# Nanobody mutations against a NifU N-terminal domain-containing protein

The site on this target, a NifU N-terminal domain-containing protein from Pseudomonadota, posed a mixed chemical problem. Aromatic and aliphatic side chains lay among polar and charged ones, so a binder had to cover nonpolar surface while satisfying the groups around it. All structures and binding changes described here were computed by a model, and none was measured.

Target sequence: MDYESEVKQRFLSPNRVKSFEEGIAGVVSGESSDRTLNVWVRFQVQVINGLIRTIRFNVYGCPYTVAAVDWAAEWLEGRETGALLDLGMIDRRKELGVPVDRLGKLLLIEDAAAACQKKLERLTTQDGN

Starting nanobody: QVQLQESGGGLVQAGGSLRLSCAASGSISDAIQMGWYRQAPGKQRELVAAIDGDGDIMYANSVKGRFTISRDNAANTVYLQMNSLKPEDTAVYYCNVFYLDEGDRPYEYWGQGTQVTVSS

Residues were numbered sequentially along each chain, without an antibody numbering scheme. Each candidate carried one mutation in the nanobody and was compared with the working design, the best at that point, which was initially the starting sequence.

## 1. Leucine 100 to tyrosine

Predicted affinity fell sharply with this mutation in CDR3, the third binding loop. Leu100 had packed against the target's Ser33, Arg35 and Trp40, whereas the tyrosine candidate could not be placed reliably. The longer, rigid side chain may have fitted that space poorly.

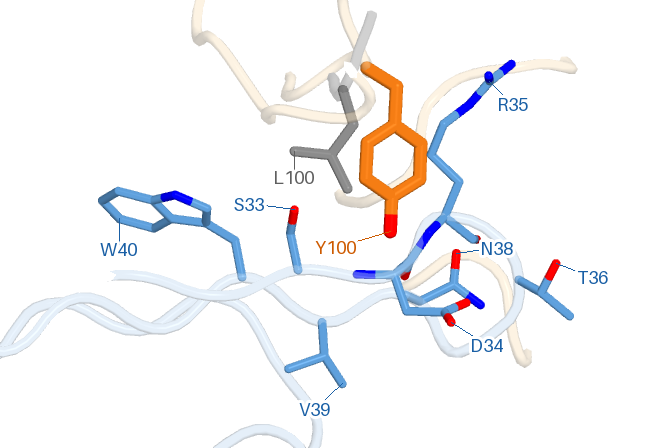
Leucine 100 (gray) to tyrosine (orange), overlaid on the earlier pose, with target residues including Ser33, Arg35 and Trp40 in blue. Here and below, any dashes link polar atoms that lie close in one sampled model; the text counts only contacts that most of the models share.

## 2. Leucine 100 to aspartate

This candidate was far inferior by the score, and its binding mode was unresolved. A carboxylate might in principle pair with the target's Arg35, but losing leucine's nonpolar surface beside Trp40 probably cost more.

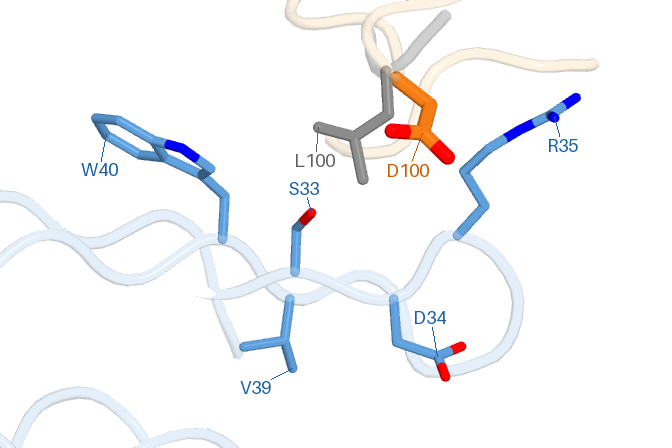
Leucine 100 to aspartate, overlaid on the earlier pose, with target Ser33, Arg35 and Trp40.

## 3. Glutamate 102 to tyrosine

Predicted affinity was essentially unchanged by this CDR3 mutation. Glu102 had only grazed the target's Arg35, and tyrosine packed against it. The added packing may have offset a lost charge attraction. The working design kept glutamate.

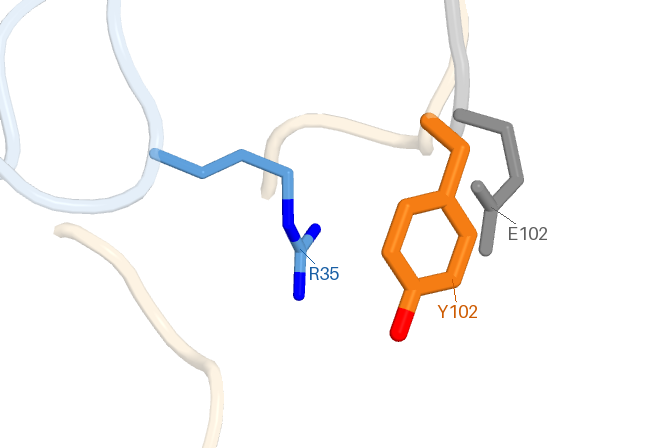
Glutamate 102 to tyrosine, with target Arg35.

## 4. Aspartate 52 to glutamine

This CDR2 candidate was expected to be a much weaker binder. Asp52 had rested against the target's Asn38, and glutamine gave no dependable pose. Either the extra length or the missing charge could have been responsible.

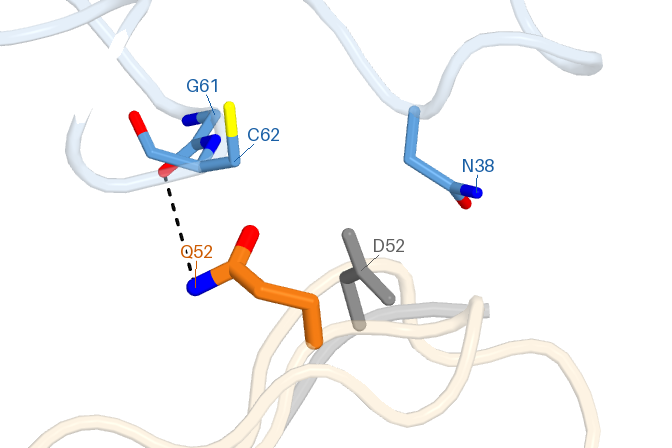
Aspartate 52 to glutamine, with target Asn38, Gly61 and Cys62.

## 5. Phenylalanine 98 to leucine

The mutation caused a large fall in predicted affinity. In CDR3, Phe98 had packed on the target's Trp40 and Tyr60, while the leucine complex was uncertain. Leucine was still hydrophobic, but presumably lacked the flat face suited to these rings.

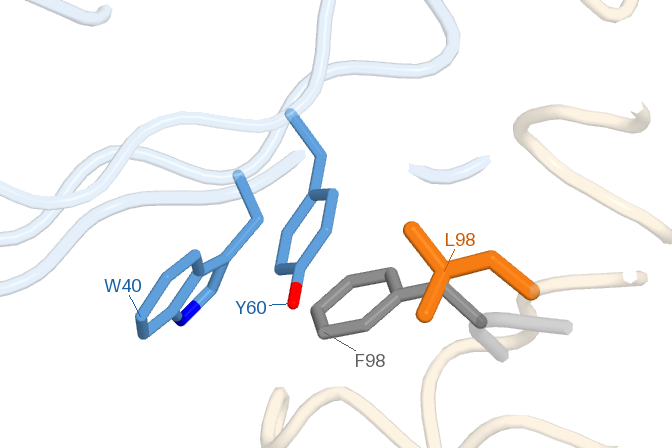
Phenylalanine 98 to leucine, with target Trp40 and Tyr60.

## 6. Aspartate 101 to phenylalanine

By the score, this CDR3 candidate was greatly inferior. Asp101 had made only marginal contact with the target's Arg35, yet its replacement left no trustworthy pose. So little contact did not explain the loss, although aspartate may have supported the loop's shape.

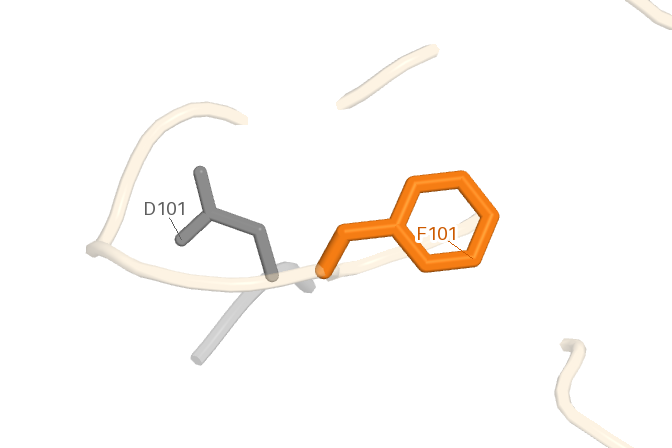
Aspartate 101 to phenylalanine, with no target residue near enough to draw.

## 7. Phenylalanine 98 to tryptophan

Predicted affinity dropped steeply, and the model could not settle on a binding mode. Tryptophan preserved aromatic character but added bulk. Together with the leucine result, this suggested that the target's Trp40 and Tyr60 favored phenylalanine's particular size and shape.

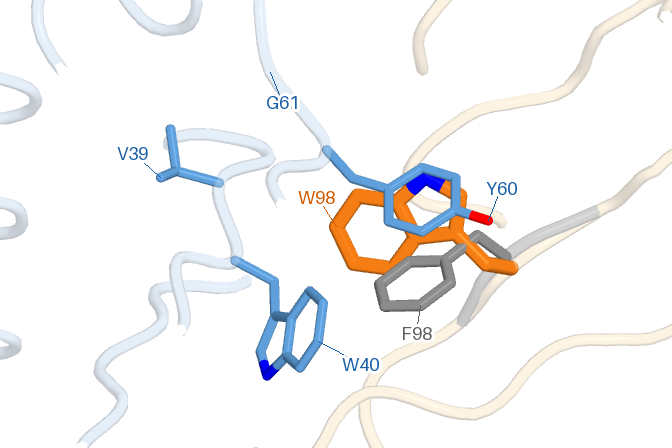
Phenylalanine 98 to tryptophan, overlaid on the earlier pose, with target Trp40 and Tyr60.

## 8. Leucine 100 to tryptophan

A far weaker binder was expected from this mutation. Its placement was unreliable, with no clear substitute for leucine's packing on the target's Ser33, Arg35 and Trp40. Like tyrosine, the indole was probably too bulky.

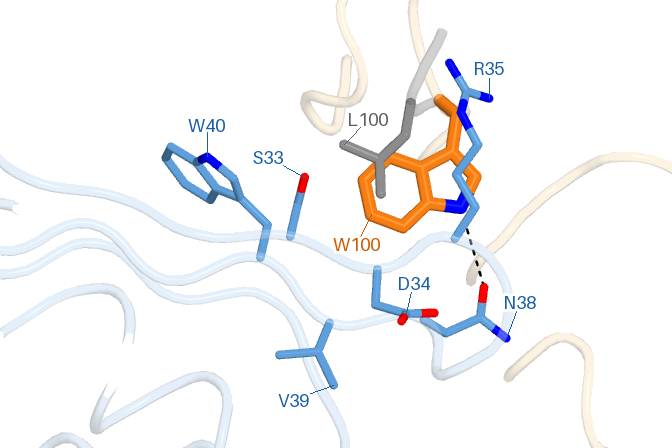
Leucine 100 to tryptophan, with target Ser33, Arg35 and Trp40.

## 9. Glutamine 33 to threonine

This CDR1 candidate was inferior by the score. Gln33 had lain against the target's Tyr60, and the threonine complex was poorly defined. The shorter, branched side chain may not have reached the ring.

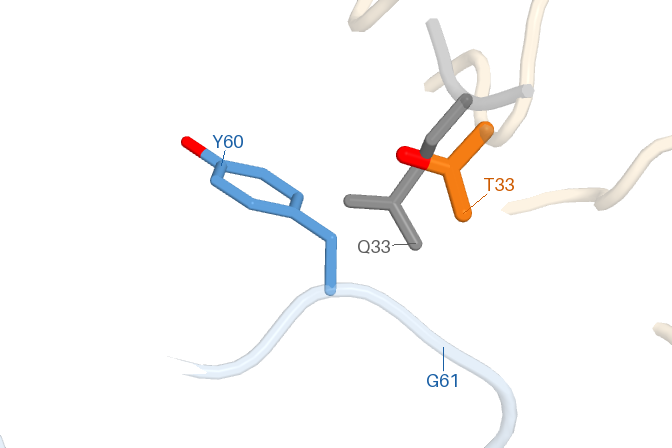
Glutamine 33 to threonine, with target Tyr60 and Gly61.

## 10. Leucine 100 to proline

Predicted affinity fell heavily, and no credible pose emerged. Proline restricts the backbone, lacks an amide hydrogen and offered less reach toward the target's Trp40. All four replacements thus pointed to a preference for a medium-sized, flexible, nonpolar side chain.

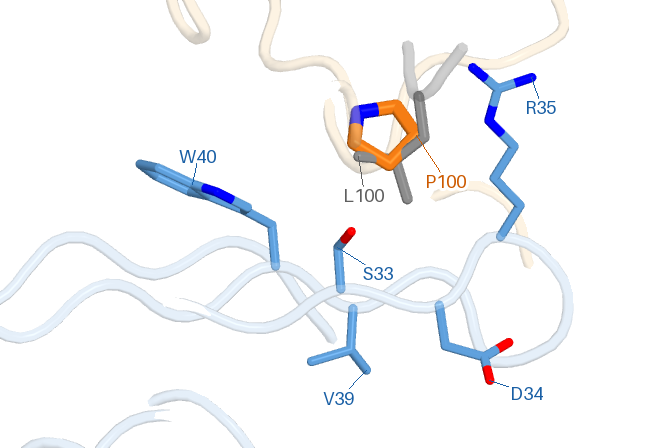
Leucine 100 to proline, with target Ser33, Arg35 and Trp40.

## 11. Tyrosine 99 to glutamate

Predicted affinity rose with this CDR3 mutation, and the candidate became the working design. Neither residue touched the target consistently, but the interface changed elsewhere. The nanobody's Ile32 gained packing on target Val39, its Leu100 gained packing on Asp34, and its Asp54 formed a salt bridge with Lys105. Its Asp52 lost contact with target Asn38. The benefit therefore appeared indirect, perhaps through a change in how the loops sat.

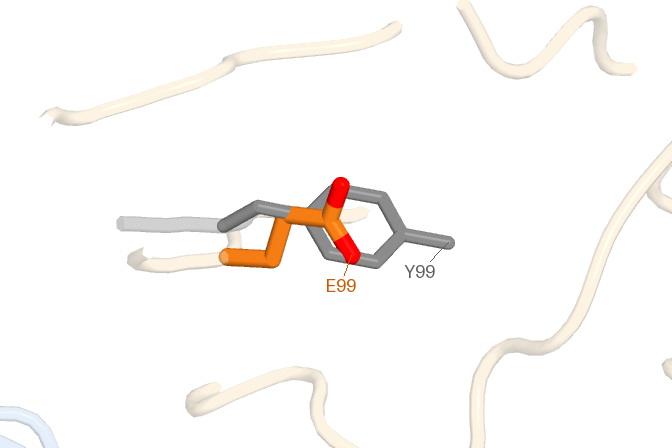
Tyrosine 99 to glutamate, with no target residue close enough to show.

## 12. Aspartate 104 to asparagine

This CDR3 candidate was superior by the score and became the working design, retaining Glu99. Both residues made a backbone hydrogen bond to the target's Ser33, packed on Ser33 and Asp34, and hydrogen-bonded to the Arg35 backbone. The unchanged contacts did not account for the gain. A neutral amide may have relieved repulsion from the target's Asp34 while preserving the geometry.

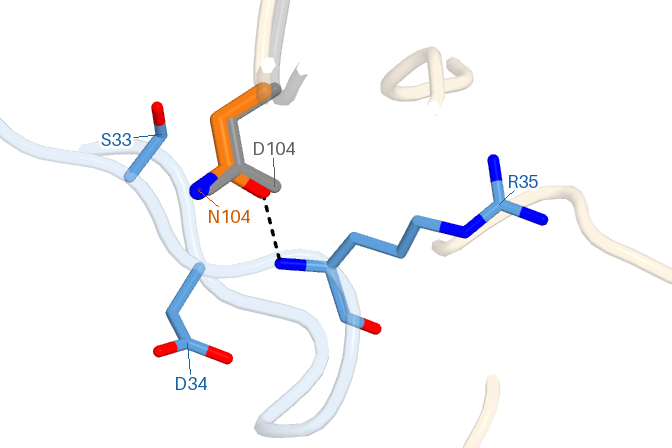
Aspartate 104 to asparagine, with target Ser33, Asp34 and Arg35.

## 13. Methionine 58 to leucine

The mutation, in CDR2, was expected to give a weaker binder. Met58 had packed on the target's Phe11 and Pro63, and leucine kept these while adding Tyr3 and Leu12. Touching more residues did not help, possibly because methionine's flexible, unbranched chain fitted this hydrophobic patch better.

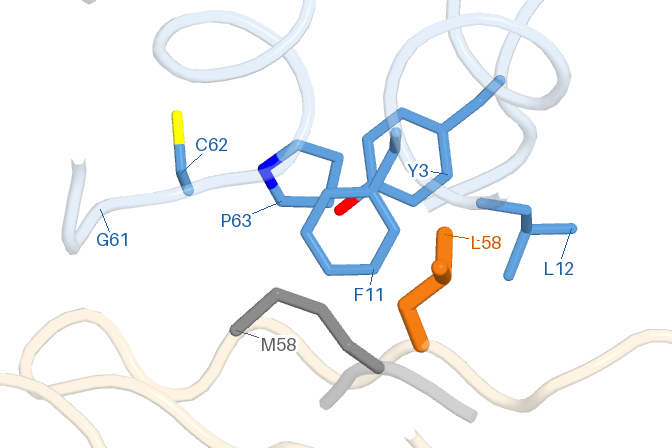
Methionine 58 to leucine, with target Tyr3, Phe11, Leu12 and Pro63.

## 14. Asparagine 104 to glycine

A large fall in predicted affinity followed. Glycine kept the backbone hydrogen bond to the target's Ser33 but lost the packing on Ser33 and Asp34 and the bond to the Arg35 backbone. The nanobody's Asp52 and Leu100 also lost contact with target Cys62 and Asp34, respectively. A short polar side chain here seemed to anchor the loop.

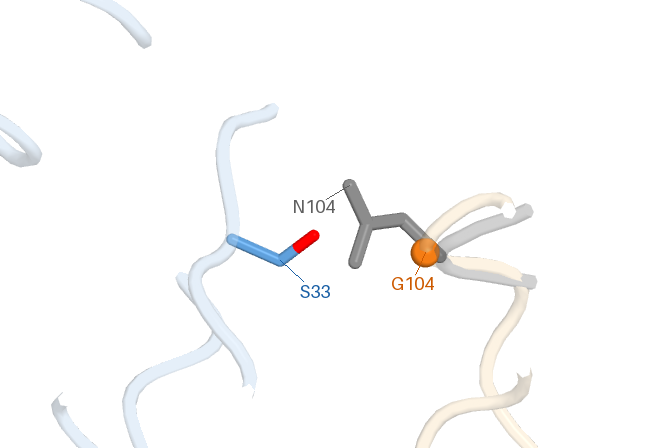
Asparagine 104 to glycine, with the earlier binder overlaid on the new pose beside target Ser33.

## 15. Aspartate 54 to tyrosine

This CDR2 candidate was far inferior by the score. Asp54 had hydrogen-bonded to the target's Asn38 and formed a salt bridge with Lys105. Tyrosine instead packed on Asn38 and bonded to the Thr36 backbone, and the nanobody shifted. These contacts apparently could not replace those of a compact carboxylate.

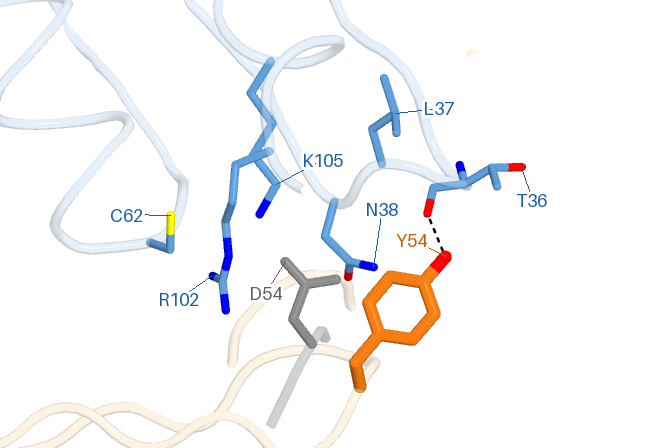
Aspartate 54 to tyrosine, with target Thr36, Asn38 and Lys105.

## 16. Isoleucine 32 to valine

This small CDR1 mutation was expected to weaken binding greatly. Ile32 had packed on the target's Asn38 and Val39, whereas valine only brushed Asn38, and the pose moved. The nanobody's Ala31 gained packing and a backbone hydrogen bond with target Asn38, and its Met58 reached Val7. However, its Asp30 lost a salt bridge to Arg35, its Asp54 the hydrogen bond to Asn38, and its Leu100 the packing on Ser33. Isoleucine's extra carbon may have helped hold the whole interface in register.

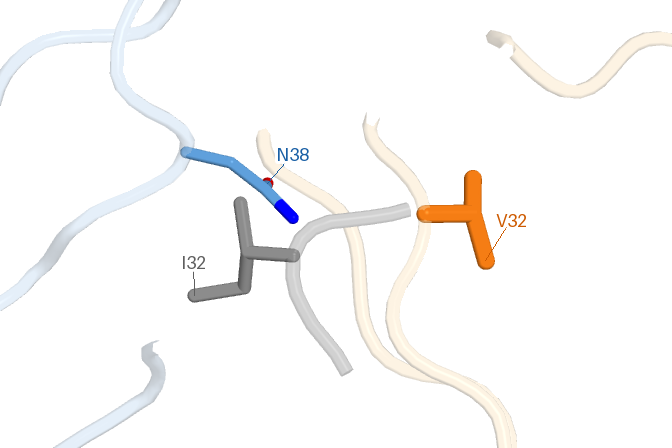
Isoleucine 32 to valine, with the earlier binder overlaid on the new pose beside target Asn38.

## 17. Glutamate 108 to tryptophan

Predicted affinity fell markedly with this CDR3 mutation. Like glutamate, tryptophan packed on and hydrogen-bonded to the target's Tyr60, and it also reached Trp40. The nanobody's Ile32, however, lost contact with target Val39. The bulky ring may have disturbed the fit, or been a poorer partner for the tyrosine hydroxyl.

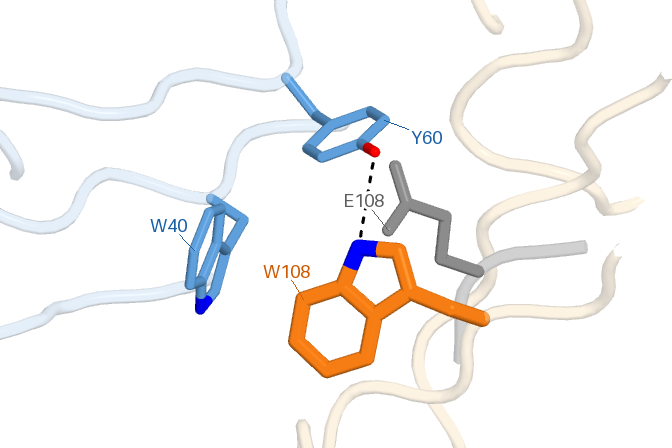
Glutamate 108 to tryptophan, with target Trp40 and Tyr60.

## 18. Tyrosine 59 to phenylalanine

This CDR2 candidate was about level with the working design by the score and was not adopted. Both rings made only glancing contact with the target's Phe11 and Leu12, suggesting that the hydroxyl contributed little.

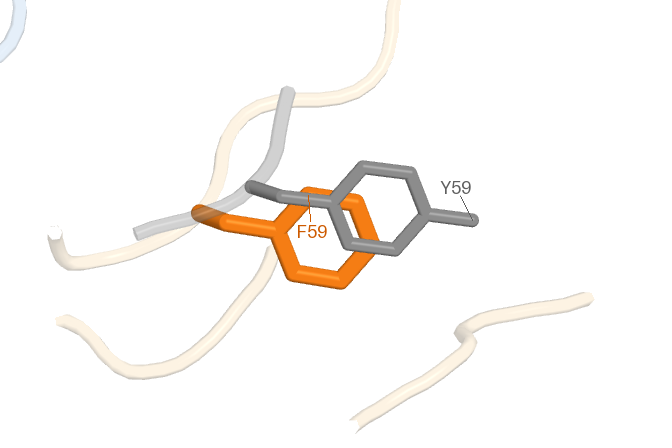
Tyrosine 59 to phenylalanine, with no target residue within drawing range.

## The final design and the target's preferences

The best design combined tyrosine 99 to glutamate with aspartate 104 to asparagine. It was expected to be a far stronger binder than the starting nanobody, although its interface was modelled with only moderate confidence.

Final nanobody: QVQLQESGGGLVQAGGSLRLSCAASGSISDAIQMGWYRQAPGKQRELVAAIDGDGDIMYANSVKGRFTISRDNAANTVYLQMNSLKPEDTAVYYCNVFELDEGNRPYEYWGQGTQVTVSS

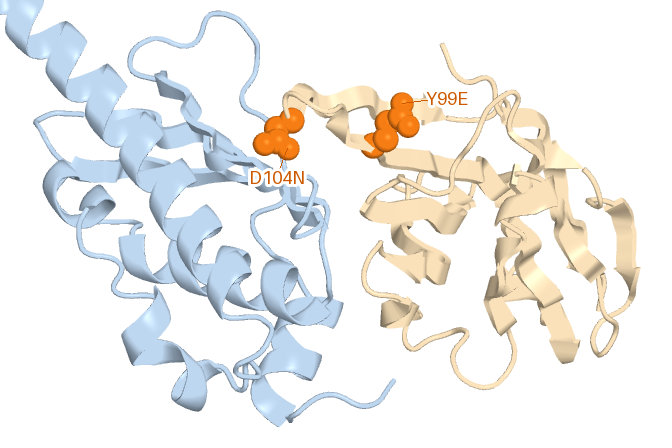
The final complex, with the target pale blue, the nanobody pale orange and side chains differing from the start as orange spheres.

The predictions favored closely fitted nonpolar side chains at the nanobody's main packing positions: Phe98 against the target's Trp40 and Tyr60, Leu100 between Trp40 and residues 33 to 35, Ile32 on Asn38 and Val39, and Met58 on Phe11 and Pro63.

Among the nanobody's polar residues, they favored neutral Asn104 beside target Asp34, acidic Asp54 for Asn38 and Lys105, and Gln33 and Glu108 at Tyr60. Asp52, Asp101 and Glu99 were also preferred, for less clear reasons, while positions 59 and 102 tolerated the mutations tried. Salt bridges from the nanobody's Asp30, Asp56 and Lys64 to target Arg35, Arg102 and Asp2, respectively, were modelled but not probed by mutation.

The predictions argued against resizing the fitted hydrophobic residues, placing a charge or proline at position 100, removing the side chain at 104, or substituting aromatic rings for the acids at 54, 101 and 108. Preserving shape and polar pairing appeared to matter more than reaching additional target residues.